# Reshaping an antibody interface against exodeoxyribonuclease 7 small subunit

The target was the small subunit of bacterial exodeoxyribonuclease 7: MTSDDSPTTADPAPVGDLSYEQARDELVALVSRIESGQVPLEEAMGLWERGEELAAHCQGKLDAAQETLDRATDRGEGVGADGDTDSTETTQPADQP

The starting antibody Fv, numbered sequentially along each chain, was: VH: QVQLQESGPGLVKPSETLSLTCTVSGFDISLSFLHWVRQAPGKGLEWLGVILFKSGTYYNTPFTSRLTISVDTSKNQFSLKLSSVTAADTAVYYCARQEGRAFAHWGQGTLVTVSS VL: EIVLTQSPDFQSVTPKEKVTITCRASQSVGTLLHWYQQKPDQSPKLLIKHASTLLSGIPSRFSGSGSGTDFTLTINSLEAEDAATYYCQQIHKAPLTFGQGTKLEIK

Backbone model:
């Protein structure tokens, strides 16, 4: 984990809270900062590590969207996807808003 | 498997430019911090500089006016040029790939002698 | 520049003995300190990263400890193949620096 003498201003939002578009836009800006050569090396390493998190987050959002499409396709074509119902799911919320 | 291999001339005359190439495989060259390190005969390791993504370069202070590190992604190579060399630049030169924050992968090293 | 000072510079040791090598940083590097082994005519080999994390494939007789400015590499029960020069490295702040090295020889 990097440690620097001059921390940046505010900590950025946790990657898990970002939308796909927010993570993509941050990733593009972050790469541009690294390419500029204007940040200290130790900060560039931290930015690169965050960039890896952003890329994984973006990939996770894309994988989830693909899974949704695959399920819609399977429901429209397959007959063998059902038939095993060992698990029971509750639809009731745990608390009232 | 990650591999790095240095190449270049073993003898360079004083005041000329030392030029070395590191050929890499097993990873995306543009997605790693890639370092040059040298070791004078019988001496310790000295960090020269690093490059990330073609243009993010950082050089050790004594070398900022003489050292250039560059990348050619189409050839899977990154290079070192050190201008105005003297006998003090005689060393084994290593390229190294950073993984996480450590130099996990090193080339075999190549000896460069600066002599008239 | 962060100077890393290793101790000792040289040590002749008997197989099976415990060996301790120290690295002192001129200012705190947190845990961003690594240890390398270099045998004659070979490139350095990463042994321990982040002060104490042993790399896969490295014998368990090697261990590292420390944080801040004081770090230790320990070899518990030295083997003949451990004869080498050992370097600490900080990657906390540019310029990245190495210690001057500690050469171990087997007696």
């Amino acid at each position: 984990m990097t440690s620097d003498d001059s921390p940046t201003t505010a900590d950025p939002a946790p990657v898990g809270d970002l939308s796909y578009e927010q993570a993509r836009d941050e990733l593009v800006a972050l790469v541009s900062r690294i390419e500029s050569g204007q940040v200290p090396l130790e900060e560039a390493m931290g930015l690169w590590e965050r960039g890896e998190e952003l890329a994984a987050h973006c990939q996770g959002k894309l994988d989830a969207a693909q899974e949704t499409l695959d399920r819609a396709t399977d429901r429209g074509e397959g007959v063998g996807a059902d038939g095993d119902t060992d698990s029971t799911e509750t639809t009731q919320p745990a608390d009232q808003p | 498997q990650v591999q790095l291999q240095e190449s270049g001339p073993g003898l360079v005359k004083p005041s000329e430019t030392l030029s070395l190439t590191c050929t890499v495989s097993g990873f995306d060259i543009s997605l790693s911090f890639l370092h040059w390190v040298r070791q004078a005969p019988g001496k310790g390791l000295e960090w020269l500089g690093v490059i990330l993504f073609k243009s993010g370069t950082y050089y050790n202070t004594p070398f900022t006016s003489r050292l250039t590190i560059s990348v050619d992604t189409s050839k899977n190579q990154f290079s070192l040029k050190l201008s105005s060399v003297t006998a003090a630049d005689t060393a084994v030169y290593y390229c190294a790939r950073q993984e996480g924050r450590a130099f996990a992968h090193w080339g075999q090293g190549t000896l460069v002698t600066v002599s008239s | 520049e962060i100077v890393l000072t290793q101790s000792p510079d040289f040590q002749s040791v008997t197989p099976k003995e415990k060996v301790t090598i120290t690295c002192r940083a001129s200012q705190s590097v947190g845990t961003l300190l690594h240890w390398y082994q270099q045998k004659p005519d070979q490139s350095p080999k990463l042994l321990i990263k982040h002060a104490s994390t042993l790399l896969s494939g490295i014998p368990s007789r090697f261990s590292g400890s420390g944080s801040g400015t004081d770090f230790t590499l320990t070899i518990n029960s030295l083997e003949a193949e451990d004869a080498a020069t050992y370097y600490c490295q900080q990657i906390h702040k540019a310029p990245l620096t190495f210690g001057q090295g500690t050469k171990l020889e087997i007696k």

All structures and effects on binding were computed predictions, not measurements.

## The heavy-chain loops and their neighbors

The first step combined heavy-chain R101H with light-chain L32Y. R101, in CDR-H3, lay against target M45 and formed a salt bridge with E49, while L32 had no stable partner. The predicted effect was neutral, so the starting design remained the incumbent. Histidine kept the M45 contact and hydrogen-bonded to E49, perhaps compensating for the salt bridge; the tyrosine found no lasting contact.

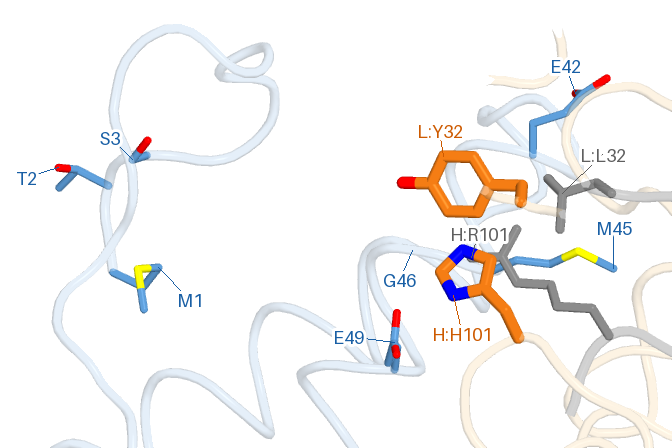
Heavy-chain R101H and light-chain L32Y, with old side chains gray, new ones orange and target residues, including M45 and E49, blue. In every panel, a dashed line is a polar contact in that particular model; the text counts only contacts that most of the models share.

Next came heavy-chain V50W and Y58T in CDR-H2. Both original residues touched target L41, and Y58 also met P40 and hydrogen-bonded to the V39 backbone. The calculation strongly disfavored the pair. No reliable pose emerged, so crowding by tryptophan and loss of the tyrosine's contacts were only possible explanations.

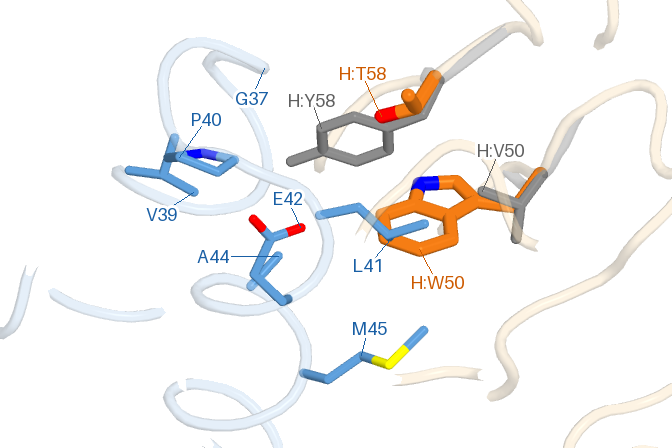
Heavy-chain V50W and Y58T, laid onto the earlier pose near target V39, P40 and L41.

Heavy-chain F53L replaced a ring resting on target V31 and E35, while light-chain I91R replaced a residue grazing target M45. This variant scored below the incumbent. Leucine added contacts with target I34 and W48, and arginine lay against M45. Placing a charge beside that hydrophobic side chain may have been costly.

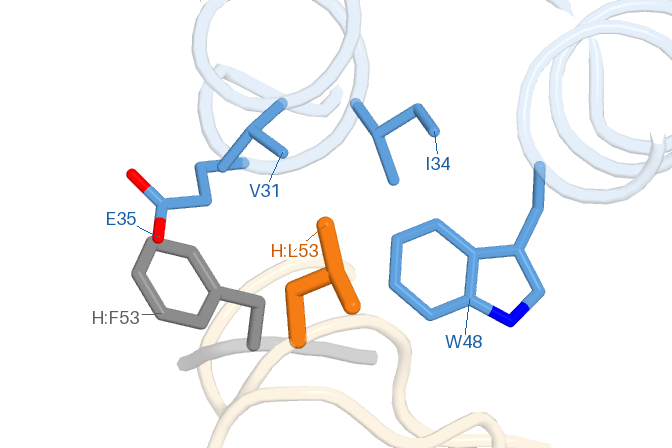
Heavy-chain F53L among target V31, I34, E35 and W48.

Heavy-chain L31G removed a CDR-H1 side chain that brushed target W48, and heavy-chain Y58I removed the hydroxyl bonded to target V39. Together they were predicted to diminish binding sharply. The pose was too uncertain to interpret, although, like Y58T, this put a β-branched residue at position 58.

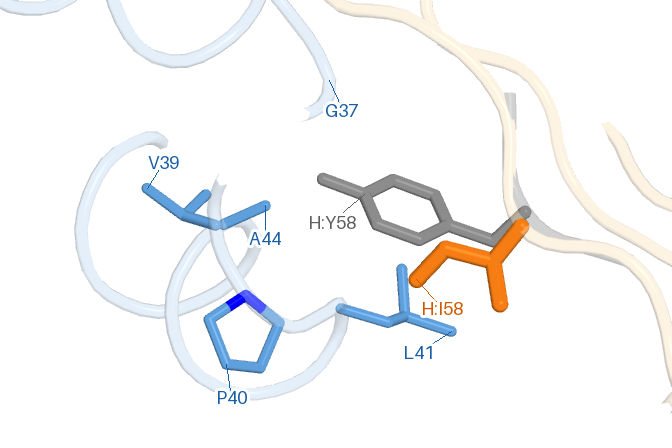
Heavy-chain Y58I, laid onto the earlier pose beside target V39, P40 and L41.

The following step paired heavy-chain S55T and E99R. S55 hydrogen-bonded to the backbone of target E35, whereas E99 had no consistent contact. The variant scored about level with the incumbent, which stayed. In a shifted pose, threonine traded the hydrogen bond for contact with target I34, heavy-chain F53 left E35, and arginine only just reached target E52. Gains and losses may have canceled.

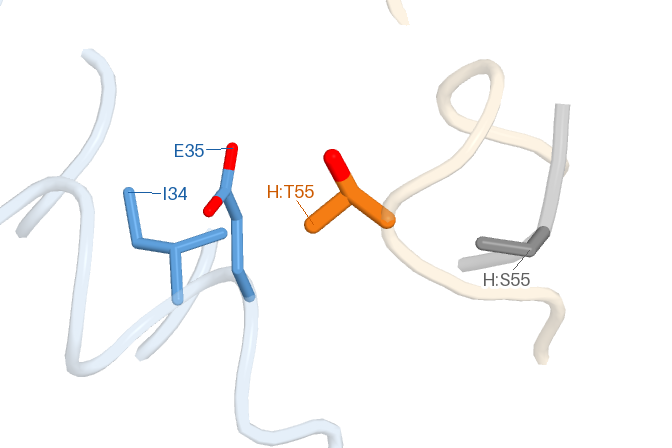
Heavy-chain S55T near target I34 and E35, with the old binder laid onto the new pose.

Heavy-chain F53L and E99R were then combined, changing the ring on target V31 and E35 and the unengaged glutamate. The calculation favored this pair, and both mutations were carried forward. L53 again extended to target I34 and W48, while R99 formed a salt bridge with target E52. Broader hydrophobic contact and complementary charge probably helped, though neither mutation was tested alone and neither had brought a gain with its earlier partner.

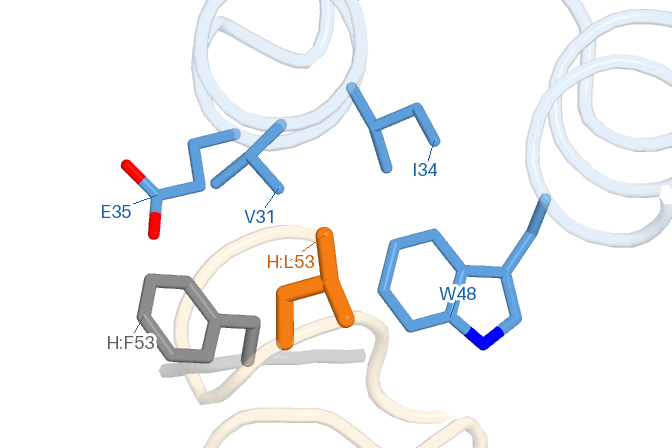
Heavy-chain F53L with target V31, I34, E35 and W48.

## Around target L41 and W48

On this new background, heavy-chain Y58E replaced the tyrosine spanning target V39 to L41, and heavy-chain Q98L replaced a glutamine skimming target M45 and E52. The predicted effect was negative. E58 retained only L41, L98 settled against M45, and neighboring contacts rearranged, with heavy-chain L53 losing target V31. This step alone could not show which mutation was responsible.

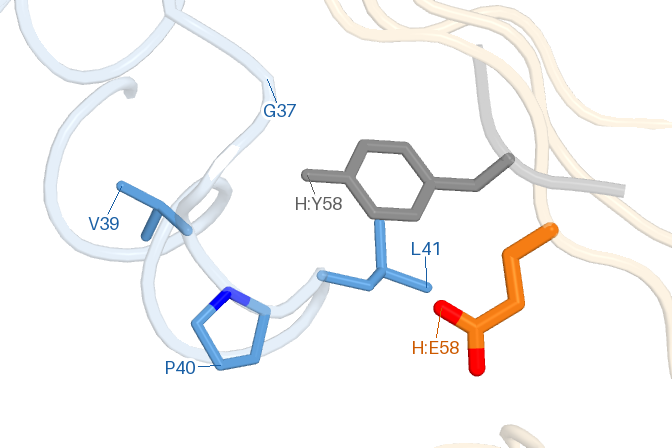
Heavy-chain Y58E beside target G37, V39, P40 and L41.

In CDR-H1, heavy-chain L31F and F33P altered residues that both leaned on target W48; F33 also covered target I34, A44 and M45. The result scored below the incumbent. Proline held only W48, which the new phenylalanine scarcely reached, and heavy-chain G100 lost its backbone hydrogen bond to target E52. Uncovering the hydrophobic helix face was a likely cost.

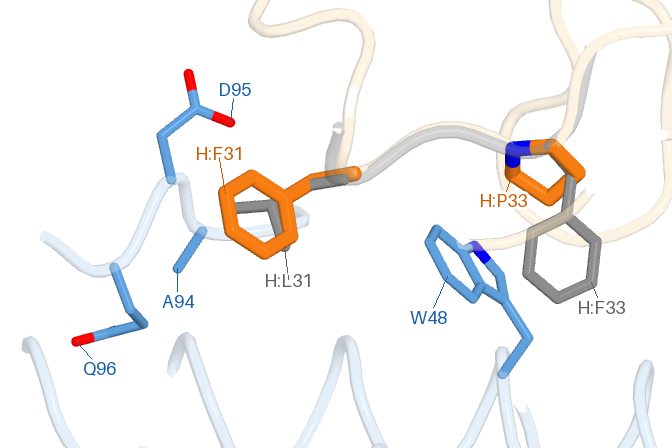
Heavy-chain L31F and F33P near target W48, with the old binder laid onto the new pose.

Heavy-chain Y58E returned with light-chain K93S, replacing the tyrosine on target V39, P40 and L41 and a lysine at the edge of target E42. Predicted binding was essentially unchanged, and the incumbent was retained. E58 again touched only L41, and serine stayed marginal. The tyrosine therefore seemed replaceable by glutamate, casting suspicion on Q98L in the earlier pairing.

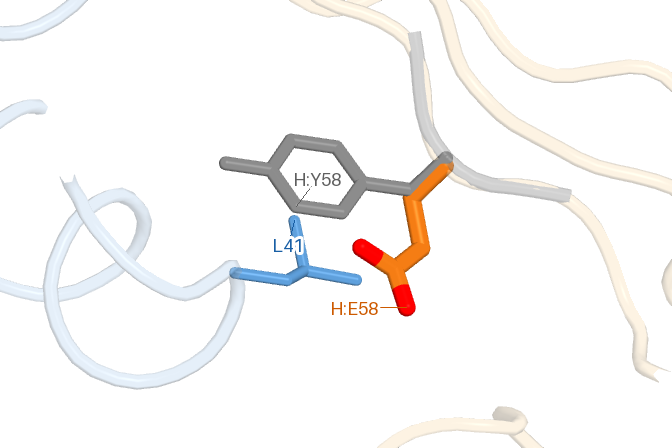
Heavy-chain Y58E at target L41, with the old binder laid onto the new pose.

Another step joined heavy-chain Y58E to heavy-chain G56R, giving up the same tyrosine contacts and replacing a glycine with no regular partner. This was predicted to boost binding greatly, and the variant became the incumbent. R56 lay over target G37 and hydrogen-bonded to the backbones of I34 and V39, while E58 kept L41. Heavy-chain S55, Q98 and R101 gained contacts with target E35, M45 and G46, respectively, although heavy-chain F33 and L52 lost some packing.

Since Y58E had brought no gain in other pairings, arginine was the likelier driver. Its guanidinium group suits the exposed carbonyls where a helix ends in a loop, and it apparently took over the tyrosine's bond to V39.

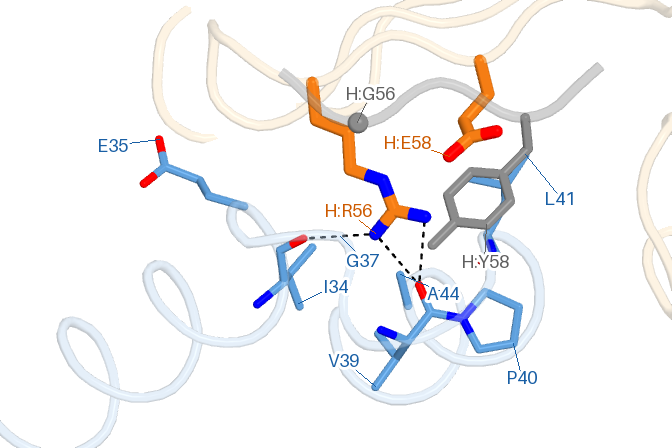
Heavy-chain G56R and Y58E with target I34, G37, V39 and L41.

## The acidic helix face and the adjoining loop

Heavy-chain L31D and R101G changed the leucine on target W48 and the arginine that ran along target M45 and G46 to a salt bridge with E49. The calculation disfavored them. Both replacements made only glancing contact, and heavy-chain S55 lost its bond to target E35. Light-chain H50 picked up a hydrogen bond to E49, apparently too little to offset the lost packing and charge pairing.

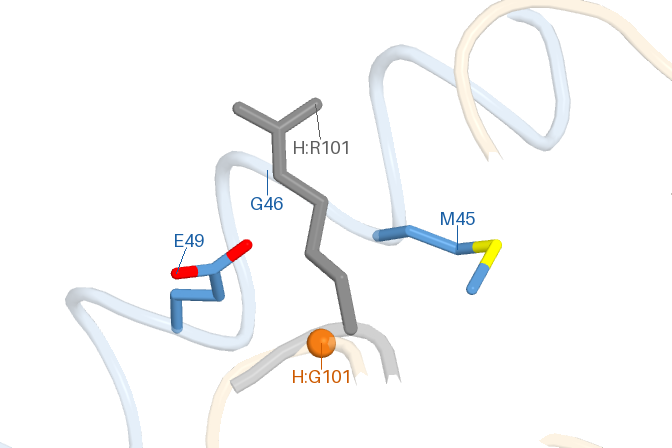
Heavy-chain R101G opposite target M45, G46 and E49.

Heavy-chain R99K was tested with light-chain K93N. By now R99 simply rested against target E52, and K93 still grazed target E42. The calculation showed no real preference, leaving the incumbent in place. Both new residues touched those glutamates only lightly, suggesting that close contact at 99 was dispensable, at least with the positive charge preserved.

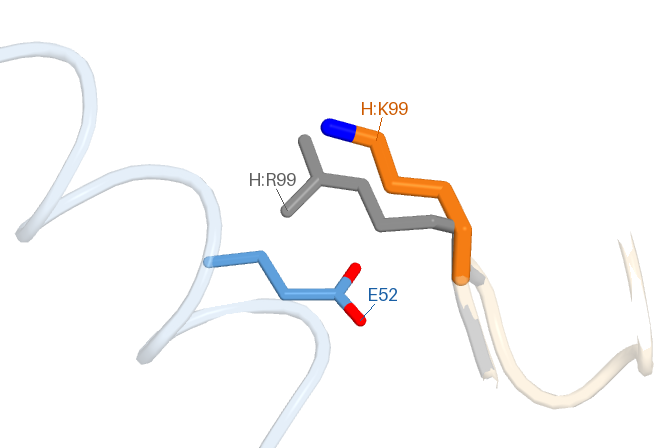
Heavy-chain R99K beside target E52.

Heavy-chain R56Y and light-chain I91S replaced the arginine bonded to the target I34 and V39 backbones and an isoleucine now seated on target M45. The variant scored far below the incumbent. Tyrosine made substantial contacts of its own, meeting target I34, L41 and A44 and bonding to the V39 and L41 backbones. However, serine hardly reached M45, and the recent gains at heavy-chain S55, Q98 and R101 disappeared. Those losses plausibly outweighed the new contacts, with either mutation potentially responsible.

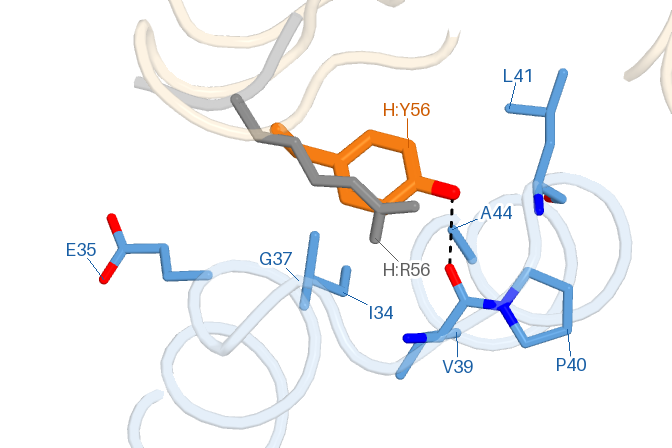
Heavy-chain R56Y among target I34, G37, V39, L41 and A44.

## The tryptophan patch and the interface rim

Heavy-chain F33A and R99H replaced the ring over target A44, M45 and W48 and the arginine against target E52. The predicted effect was strongly negative. Alanine merely brushed W48, as histidine did E52, while heavy-chain Q98 and light-chain I91 both lost M45. Together with the F33P result, this suggested that the ring supported the hydrophobic center, although neither step isolated it.

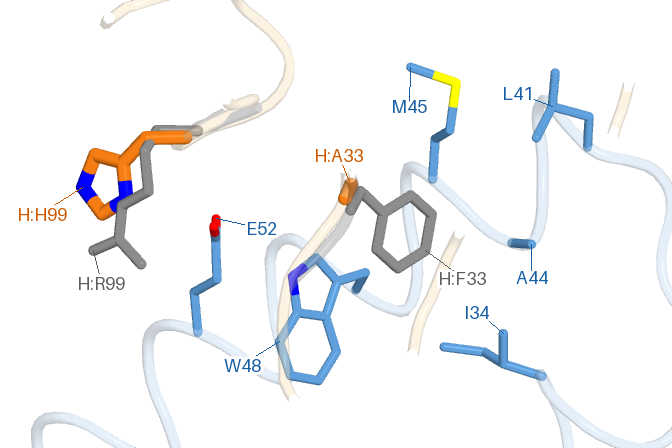
Heavy-chain F33A and R99H with target A44, M45, W48 and E52.

Heavy-chain L31F was next paired with light-chain A94R. L31 contacted target W48, while A94 sat against target L41 and made a backbone hydrogen bond to E42. The mutations were predicted to diminish binding. Phenylalanine kept W48 and added target V31; arginine preserved the backbone bond but packed against E42 instead of L41. Losing a small hydrophobic neighbor of L41 may have mattered more than approaching an opposite charge.

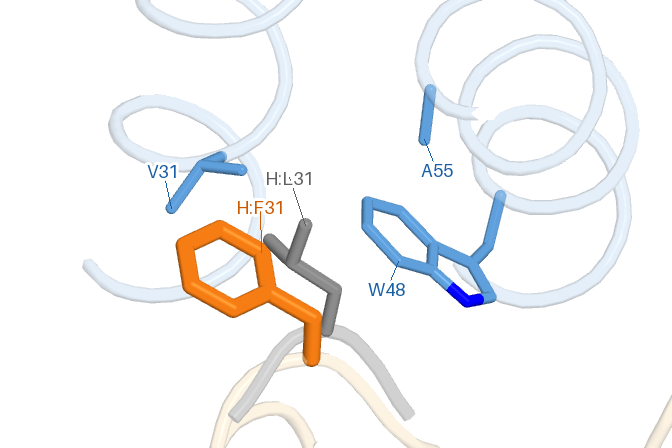
Heavy-chain L31F near target V31, W48 and A55.

Heavy-chain L31M and G100K changed the leucine on target W48 and a glycine whose backbone bonded to target E52. They scored about the same as the incumbent and were not kept. Both contacts survived, with methionine also reaching target L27 and lysine meeting target E49. The contacts did not explain why these additions brought no gain.

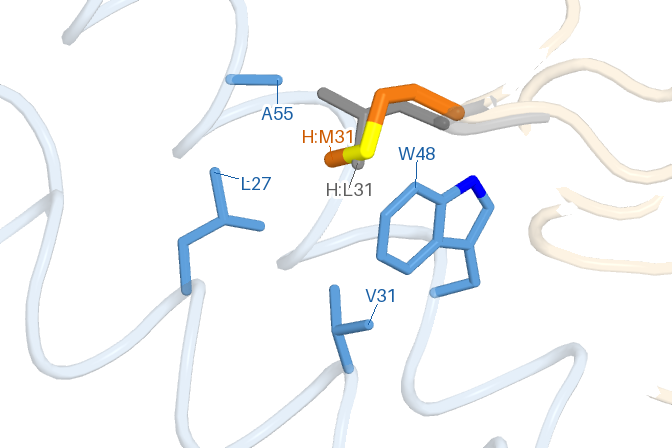
Heavy-chain L31M with target L27, V31, W48 and A55.

## The interface as a whole

The best design carried heavy-chain F53L, G56R, Y58E and E99R. It scored far above the start and had a confidently predicted interface.

Its sequence was: VH: QVQLQESGPGLVKPSETLSLTCTVSGFDISLSFLHWVRQAPGKGLEWLGVILLKSRTEYNTPFTSRLTISVDTSKNQFSLKLSSVTAADTAVYYCARQRGRAFAHWGQGTLVTVSS VL: EIVLTQSPDFQSVTPKEKVTITCRASQSVGTLLHWYQQKPDQSPKLLIKHASTLLSGIPSRFSGSGSGTDFTLTINSLEAEDAATYYCQQIHKAPLTFGQGTKLEIK

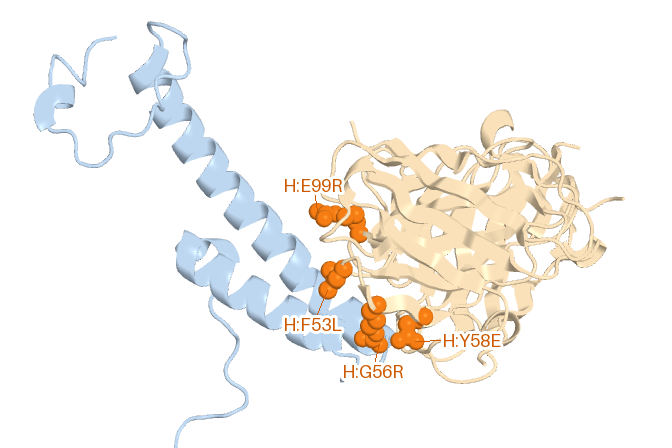
The final complex, with the target pale blue, the binder pale orange and side chains differing from the start as orange spheres.

The predictions favored hydrophobic cover across the target's helices: an aromatic ring at heavy-chain 33 over target A44, M45 and W48, leucine at heavy-chain 53 against target V31, I34 and W48, and leucine or methionine at heavy-chain 31. Heavy-chain W47 and V50 and light-chain A94 surrounded target L41, while light-chain I91 and L96 covered target M45.

Around that center, they favored arginine at heavy-chain 56 to bond with the target backbone at I34 and V39, accompanied by glutamate at heavy-chain 58. Target E52 was suited by arginine or lysine at heavy-chain 99, and target E49 by a hydrogen-bond donor, arginine or histidine, at heavy-chain 101.

Disfavored variants removed the ring at heavy-chain 33, enlarged 50, put β-branched residues at 58 or leucine at 98, or stripped contacts from 31 and 101. Others placed arginine at light-chain 91 or 94, or combined light-chain I91S with heavy-chain R56Y. Because the mutations came in pairs, these cautions applied most firmly to the combinations tested.